# Nanobody mutations at an Aeromicrobium protein interface

The target is an endonuclease/exonuclease/phosphatase domain-containing protein from Aeromicrobium.

Target sequence: MSAIFRLGFKNVLGSNWTRTHHRWPGRAEMLEREMHAPGGMQASVYFLVEVNRRAERRSLAHILPRWEVARSRHGHNDGYSDPAVHRLLETHEHPLGTFTRQQRHVLIARYEHVATGLEWVAATTHLSSSVHTTPEKAEASRQLQATRLVELCAEHAVDVVAADINNIAVRADTPRGILEAAGYTDWRAATDVQDVDVDVHHRIGEPLKRNGRHLDAIYLGPRVTAIDGRVQMTEPDSSDHLGLVCTVAISPR

Starting nanobody, numbered sequentially like the target: QLQLVESGGGLVQAGGSMRLSCAASGTKLGNIMGWHRQAPGKQRELVARILFNFIIYDDSVKGRFTISRDNTKNTVYLQMNSLKVEDTAVYYCAAALLIDEEELIYEEYWGQGTQVTVSS

Co-folded model of the target and the binder:
């Protein structure tokens, strides 16, 4: 019997009070509506990156009361799960390596799906950006990190990778190509994704673009079937990244 | 201190083959090494890289080029077959050493390059 549920991924752009960004308290209210309002994400598990400070975690505890948290100790990647749907069993965190001193980690969480008893595993990460480095060093770091990621995914039998991979191109030498060579399927190839042509990364307060640029991804292992998916557009100013929503069916091993 | 010296470049006719060598000295090669190239007026690009147990090739050379290493000689190789005029470039060896084991921080080192010219 397959475990069927909805998952969400979002880079939440941790609190930033500079004059050029919307402040976290207002964005937290938008995120709450994005998760819970009719037409919102309404997932039973969320994988979040850029959860940078205690203020974000406190807000998330109010938004998702009594949810279980797979929490990073060193990274800024957290998993939030509804205990009525998923029982958190284990949390692991590993450094991925870097050439840029932008240290990145993967969070790996093992769950039991309550209704079926089926265990499943997710990996969540945020790969290196080009900020304050050369494009070549950032690309080399992402390549190293994706290689380490797929090794860890094999070691932990990861079913779902939900990540900001900072990569668009699919080549053998990119994170997307490395994930595909390791047997993971891009969610956009696995199902029809609503609003797939919307750029996931944008400037808060500006109109959304439709060039199909996705720096964020959901990658699915061989026992996972994607039922549906969408780019979540209901609260575009909650972050400079839109949310990704996918309904999955995970088959028994 | 890791030093990398490339050899084996030169002039070759299109369709021919060539083998580049990169001898490392000062320390042993780690788990990350590769070849890059830079054609006149273009940016340097990855050709092939060994990342631990993975080998990655640029799409333009896949099936024609083979990267390998010989740990006893502390050397990495690039076998280039079915060469095209578009493969003309300066080829650089690169290798990375782990400089912080706890944080997995790597630093990349480069050779001076060797010219490969493919004539039509």
């Amino acid at each position: 019997m397959s475990a069927i549920f909805r998952l969400g991924f979002k880079n939440v752009l941790g609190s930033n009070w500079t004059r050029t960004h919307h402040r976290w308290p207002g964005r937290a209210e938008m995120l709450e509506r994005e998760m819970h309002a009719p037409g919102g994400m309404q997932a039973s598990v969320y994988f979040l990156v850029e959860v940078n400070r205690r203020a974000e975690r406190r807000s998330l505890a109010h938004i998702l009361p009594r949810w279980e948290v797979a929490r990073s100790r060193h990274g800024h990647n957290d998993g939030y799960s509804d205990p009525a749907v998923h029982r958190l069993l284990e949390t692991h965190e590993h450094p991925l390596g870097t050439f840029t001193r932008q240290q990145r980690h993967v969070l790996i969480a093992r769950y039991e799906h309550v209704a079926t008893g089926l265990e499943w595993v997710a990996a969540t990460t945020h790969l290196s950006s080009s900020v304050h480095t050369t494009p070549e060093k950032a690309e080399a770091s992402r390549q190293l990190q994706a290689t380490r990621l797929v090794e860890l995914c094999a070691e932990h039998a990861v079913d779902v990778v939900a990540a900001d991979i900072n990569n668009i191109a699919v080549r053998a030498d990119t994170p997307r190509g490395i994930l595909e060579a390791a047997g993971y399927t891009d969610w956009r190839a696995a199902t029809d994704v609503q609003d797939v042509d919307v750029d996931v990364h944008h400037r808060i307060g500006e109109p959304l673009k439709r060039n199909g640029r996705h720096l964020d991804a959901i990658y699915l292992g061989p026992r996972v079937t994607a039922i549906d998916g969408r780019v979540q557009m209901t609260e575009p100013d909650s972050s400079d990244h839109l949310g990704l929503v996918c309904t999955v069916a995970i088959s028994p091993r | 201190q890791l030093q990398l010296v490339e050899s084996g470049g030169g002039l070759v006719q299109a369709g021919g083959s060539m083998r580049l060598s990169c001898a490392a000295s000062g320390t042993k090669l780690g788990n990350i090494m590769g070849w890059h190239r830079q054609a006149p007026g273009k940016q340097r690009e990855l050709v092939a890289r060994i990342l631990f147990n993975f080998i990655i090739y640029d799409d333009s050379v896949k099936g024609r080029f083979t990267i390998s290493r010989d740990n006893t000689k502390n050397t990495v190789y690039l076998q280039m077959n079915s060469l095209k005029v578009e493969d003309t470039a300066v080829y650089y060896c690169a290798a990375a050493l782990l400089i912080d084991e706890e944080e997995l921080i790597y630093e990349e080192y480069w050779g001076q390059g060797t010219q490969v010219t493919v004539s039509s």

All structures and binding changes described here are computed predictions, not laboratory observations.

## The CDR2 and CDR3 loops

What follows from mutating the binder's leucine 51 to isoleucine in CDR2 and isoleucine 105 to leucine in CDR3?

Prediction: The variant is a better predicted binder and becomes the parent sequence. The starting design has no reliable placement on the target, but now Ile51 rests against the target's helical Gln143, Leu144 and Thr147, while Leu105 meets its loop residues Thr98, Phe99 and Arg101. Both mutations change only side-chain branching, which suggests a better fit, though neither can be credited alone.

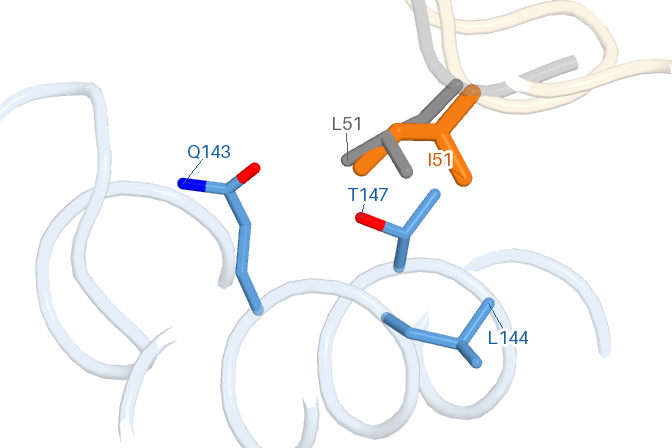
Leucine 51 to isoleucine, with the old side chain gray, the new one orange, and target Gln143, Leu144 and Thr147 blue. These views use one predicted model apiece and draw its polar contacts as dashes; the discussion ignores those that don't recur across predictions.

What does glutamate 103 to lysine in CDR3 do?

Prediction: The mutation is predicted to be tolerated, with little change, and the parent sequence stays. Either residue hydrogen-bonds to target Gln103 through its backbone, probably explaining why the charge reversal matters so little.

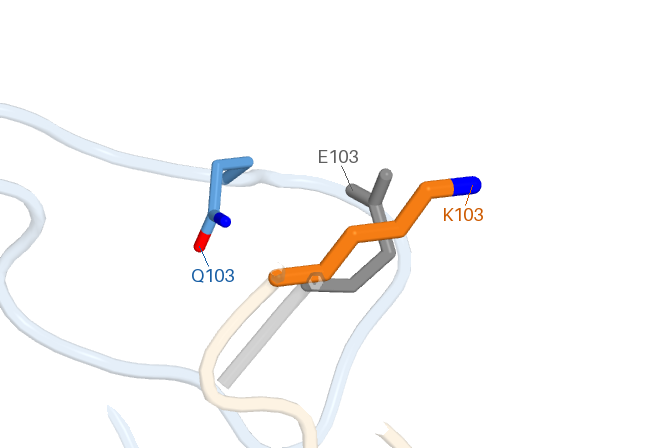
Glutamate 103 to lysine beside target Gln103.

How does the binder respond to isoleucine 51 to leucine plus phenylalanine 54 to valine, both in CDR2?

Prediction: The modelled interaction gets weaker. In the parent sequence, Ile51 and Phe54 share one target helix, with Phe54 covering Thr147, Val150 and Glu151. The variant cannot be placed with confidence. Altered branching, loss of the ring, or both could be responsible.

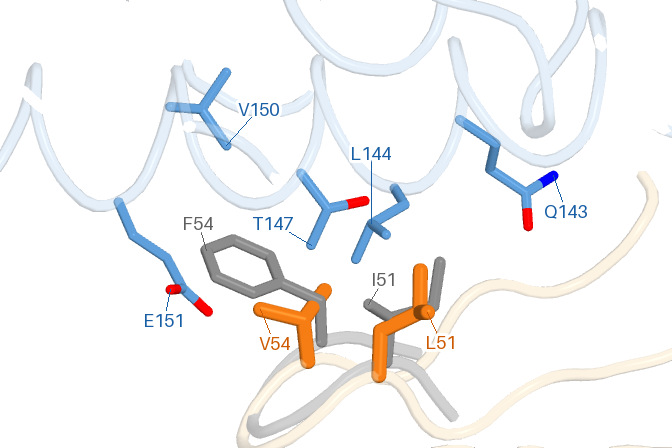
Isoleucine 51 to leucine and phenylalanine 54 to valine, with target Gln143, Leu144, Thr147, Val150 and Glu151.

## CDR3 along the target's Phe99 loop

What is the effect of leucine 105 to tryptophan in the binder?

Prediction: This is predicted to impair binding. Trp105 still touches target Thr98 and Arg101 and adds a hydrogen bond to the backbone of Thr100, but loses Phe99. Binder Phe52 also parts from target Arg148. The new bond apparently does not repay the lost packing.

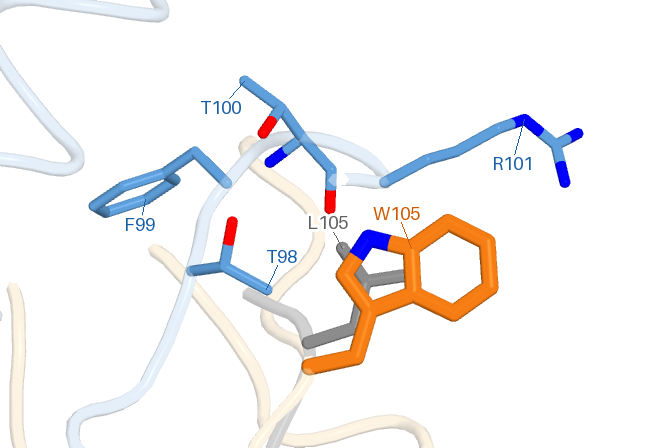
Leucine 105 to tryptophan beside target Thr98, Phe99, Thr100 and Arg101.

What about the neighbouring tyrosine 106 to leucine?

Prediction: The variant is a far poorer predicted binder. Tyr106 makes a backbone-to-backbone hydrogen bond with target Thr98 and lies against Phe99 and Leu144, bridging the target's loop and helix. With leucine, no dependable binding arrangement emerges. Leucine could make the same backbone bond, so the tyrosine side chain seems to matter.

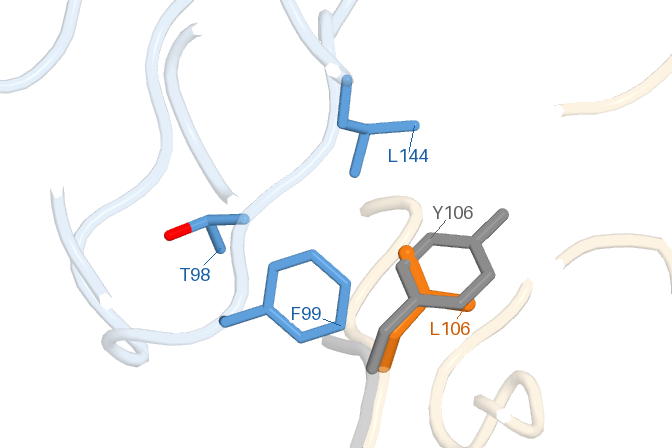
Tyrosine 106 to leucine with target Thr98, Phe99 and Leu144.

How does CDR3 fare with aspartate 100 to glutamate and leucine 105 to isoleucine?

Prediction: The pair is predicted to be damaging. In the parent sequence, Asp100 only grazes target Arg101, whereas Leu105 sits against Thr98, Phe99 and Arg101. The variant's placement is uncertain. Position 105 is the likelier cause, given its closer involvement, but its effect is not isolated.

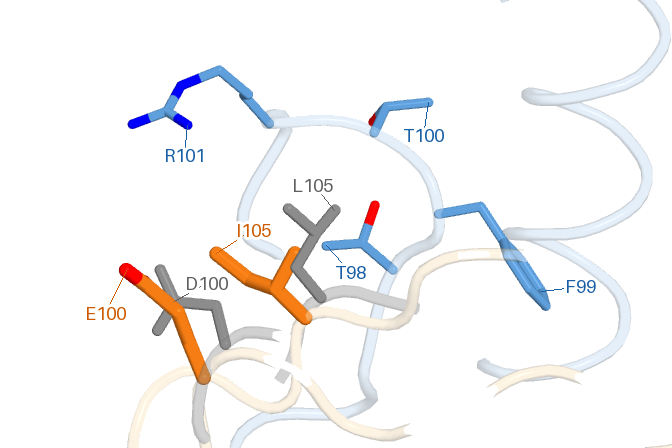
Leucine 105 to isoleucine and aspartate 100 to glutamate near target Thr98, Phe99, Thr100 and Arg101.

## The target's Leu144 helix and the nearby loop

What happens with isoleucine 51 to serine in CDR2?

Prediction: The modelled interaction gets much weaker, and no trustworthy pose remains. Small, polar serine probably cannot replace the nonpolar surface that isoleucine presents to target Gln143, Leu144 and Thr147.

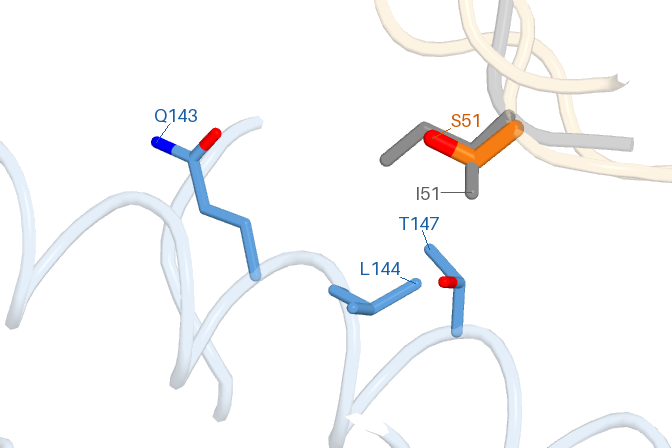
Isoleucine 51 to serine beside target Gln143, Leu144 and Thr147.

What does tyrosine 106 to aspartate do in CDR3?

Prediction: It is predicted to impair binding severely, leaving the binder without a reliable placement. Aspartate removes the ring and would put a charge beside the target's nonpolar Phe99 and Leu144. Since uncharged leucine also fares badly, loss of the ring is the simplest shared explanation.

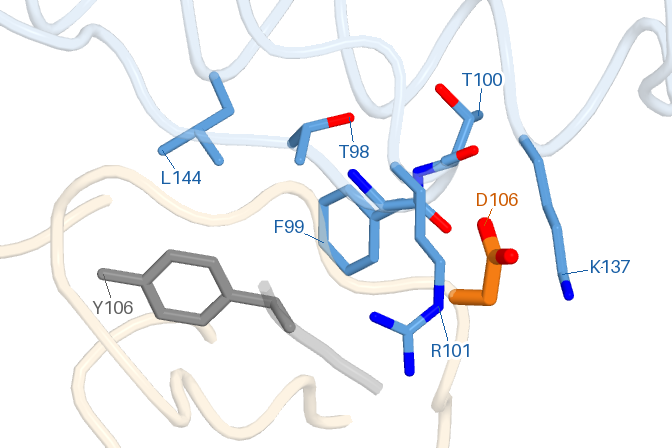
Tyrosine 106 to aspartate, laid onto the earlier design's pose, with target residues including Thr98, Phe99, Lys137 and Leu144.

How does phenylalanine 54 to arginine in CDR2 affect the design?

Prediction: The variant is a poorer predicted binder, with no convincing pose. Arginine might seem a natural partner for target Glu151, but the phenylalanine it replaces also covers Thr147 and Val150. That patch appears to suit a broad nonpolar ring better than a flexible charged chain.

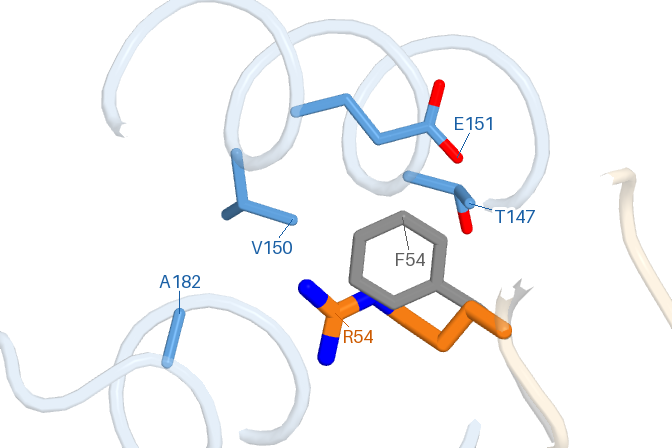
Phenylalanine 54 to arginine with target Thr147, Val150, Glu151 and Ala182.

## CDR3 around target Phe99 and Arg101

What comes of the binder's glutamate 102 to aspartate together with leucine 105 to threonine?

Prediction: The modelled interaction weakens. Residue 102 has no lasting target contact in either form. Thr105 keeps target Thr98 but loses Phe99 and Arg101, and binder Leu104 leaves target Gly97. This points toward position 105 without proving it, and echoes the loss of Phe99 with tryptophan.

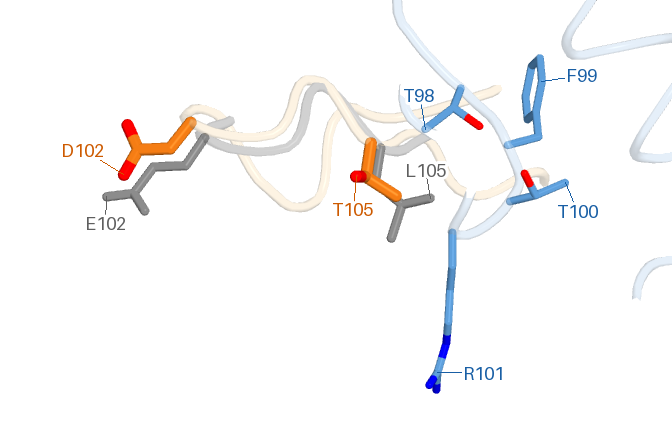
Leucine 105 to threonine and glutamate 102 to aspartate, with target Thr98, Phe99, Thr100 and Arg101.

What is the result of alanine 96 to leucine in the binder?

Prediction: The mutation is predicted to be highly damaging. Ala96 sits against target Phe99, and with leucine the complex can no longer be modelled confidently. There may be room for a methyl group here and little more.

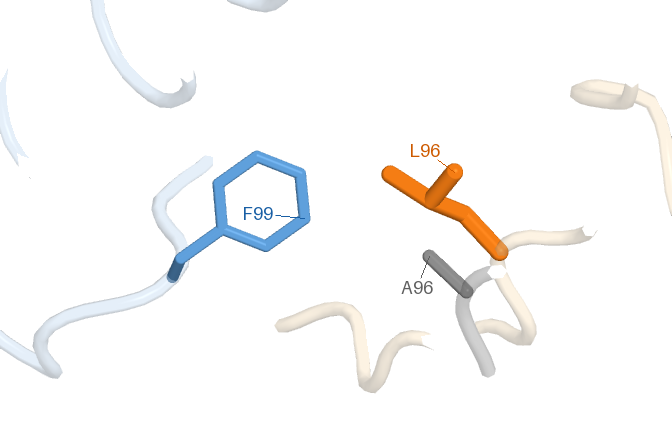
Alanine 96 to leucine beside target Phe99.

How does the binder fare with glutamate 108 to threonine?

Prediction: This is predicted to be advantageous, and the variant becomes the parent sequence. Both residues merely brush target Phe99, so the contacts do not explain the gain.

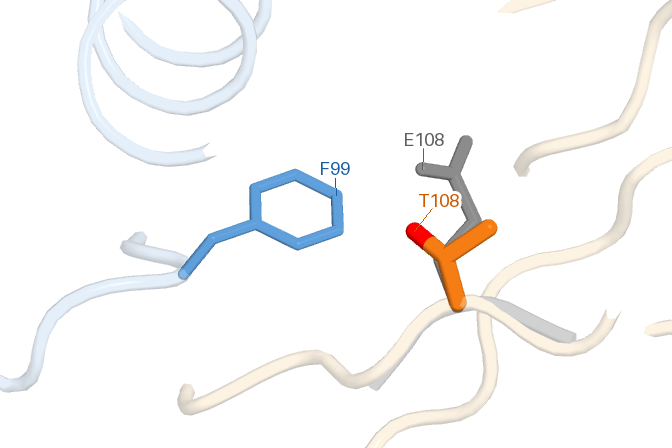
Glutamate 108 to threonine near target Phe99.

What changes with the binder's aspartate 100 to glutamine?

Prediction: Predicted binding stays about the same, and the mutation is not carried forward. The faint contact with target Arg101 disappears, as does that between binder Phe52 and target Arg148, suggesting that neither contributes much here.

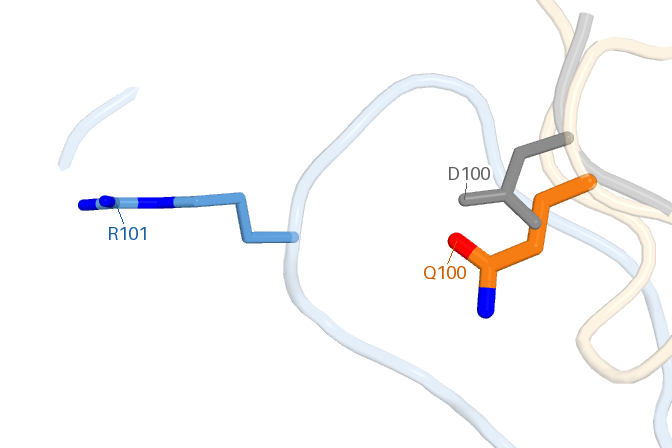
Aspartate 100 to glutamine near target Arg101.

## CDR2 near target Asp173 and Ile178

What is the effect of isoleucine 56 to leucine in the binder?

Prediction: The mutation is predicted to improve binding greatly and is kept. Leu56 retains target Asp173 and Ile178 and also reaches Gln143. Elsewhere, binder Ile32, Arg49 and Asp59 gain contacts with target Phe99, Ala140 and Arg171, respectively, while binder Phe52 loses target Arg148. The different branching may let the whole nanobody settle more snugly.

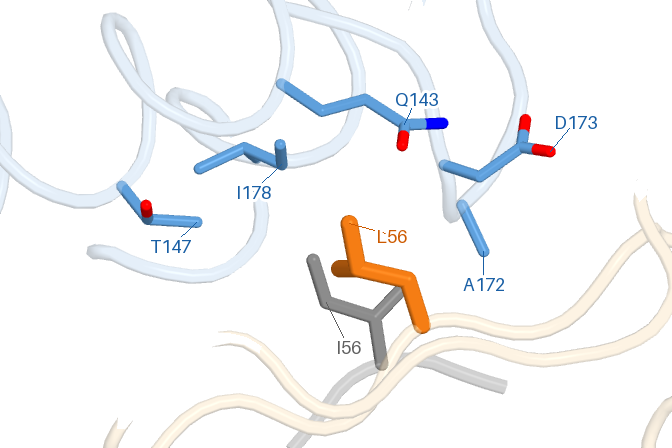
Isoleucine 56 to leucine with target Gln143, Thr147, Ala172, Asp173 and Ile178.

## The whole interface

The best design combines leucine 51 to isoleucine, isoleucine 56 to leucine, isoleucine 105 to leucine and glutamate 108 to threonine. It is a far better predicted binder than the start, with a confidently modelled interface.

Final sequence: QLQLVESGGGLVQAGGSMRLSCAASGTKLGNIMGWHRQAPGKQRELVARIIFNFILYDDSVKGRFTISRDNTKNTVYLQMNSLKVEDTAVYYCAAALLIDEEELLYETYWGQGTQVTVSS

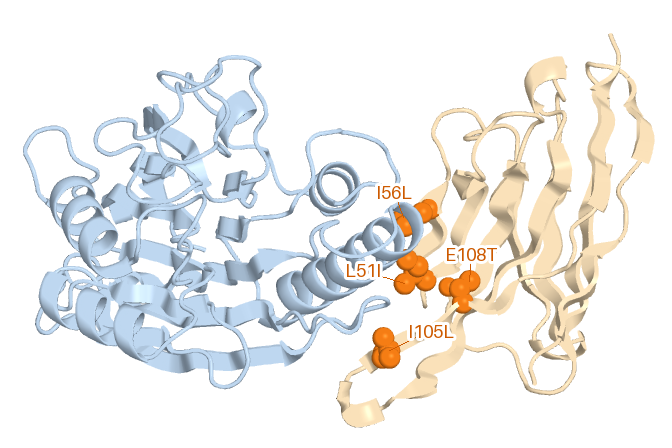
The final complex, with the target pale blue, the binder pale orange, and side chains that differ from the start as orange spheres.

The predictions favor a binder that covers both the target's Phe99 loop and its Leu144 helix. In CDR3, that means a small Ala96, Leu105 against the loop, and an aromatic Tyr106 spanning both surfaces, with backbone hydrogen bonds from Leu104 and Tyr106 to target Thr98. In CDR2, it means nonpolar Ile51 and aromatic Phe54 on the helix, and Leu56 reaching from target Gln143 to Ile178.

Threonine is preferred to glutamate at binder position 108. The charge changes tried at 100 and 103 are tolerated, although Asp100 forms a salt bridge with target Arg101 in the final model. The predictions argue against added bulk at 96 or 105, serine at 51, and removing the rings at 54 or 106. Even leucine and isoleucine should not be treated as interchangeable on this surface.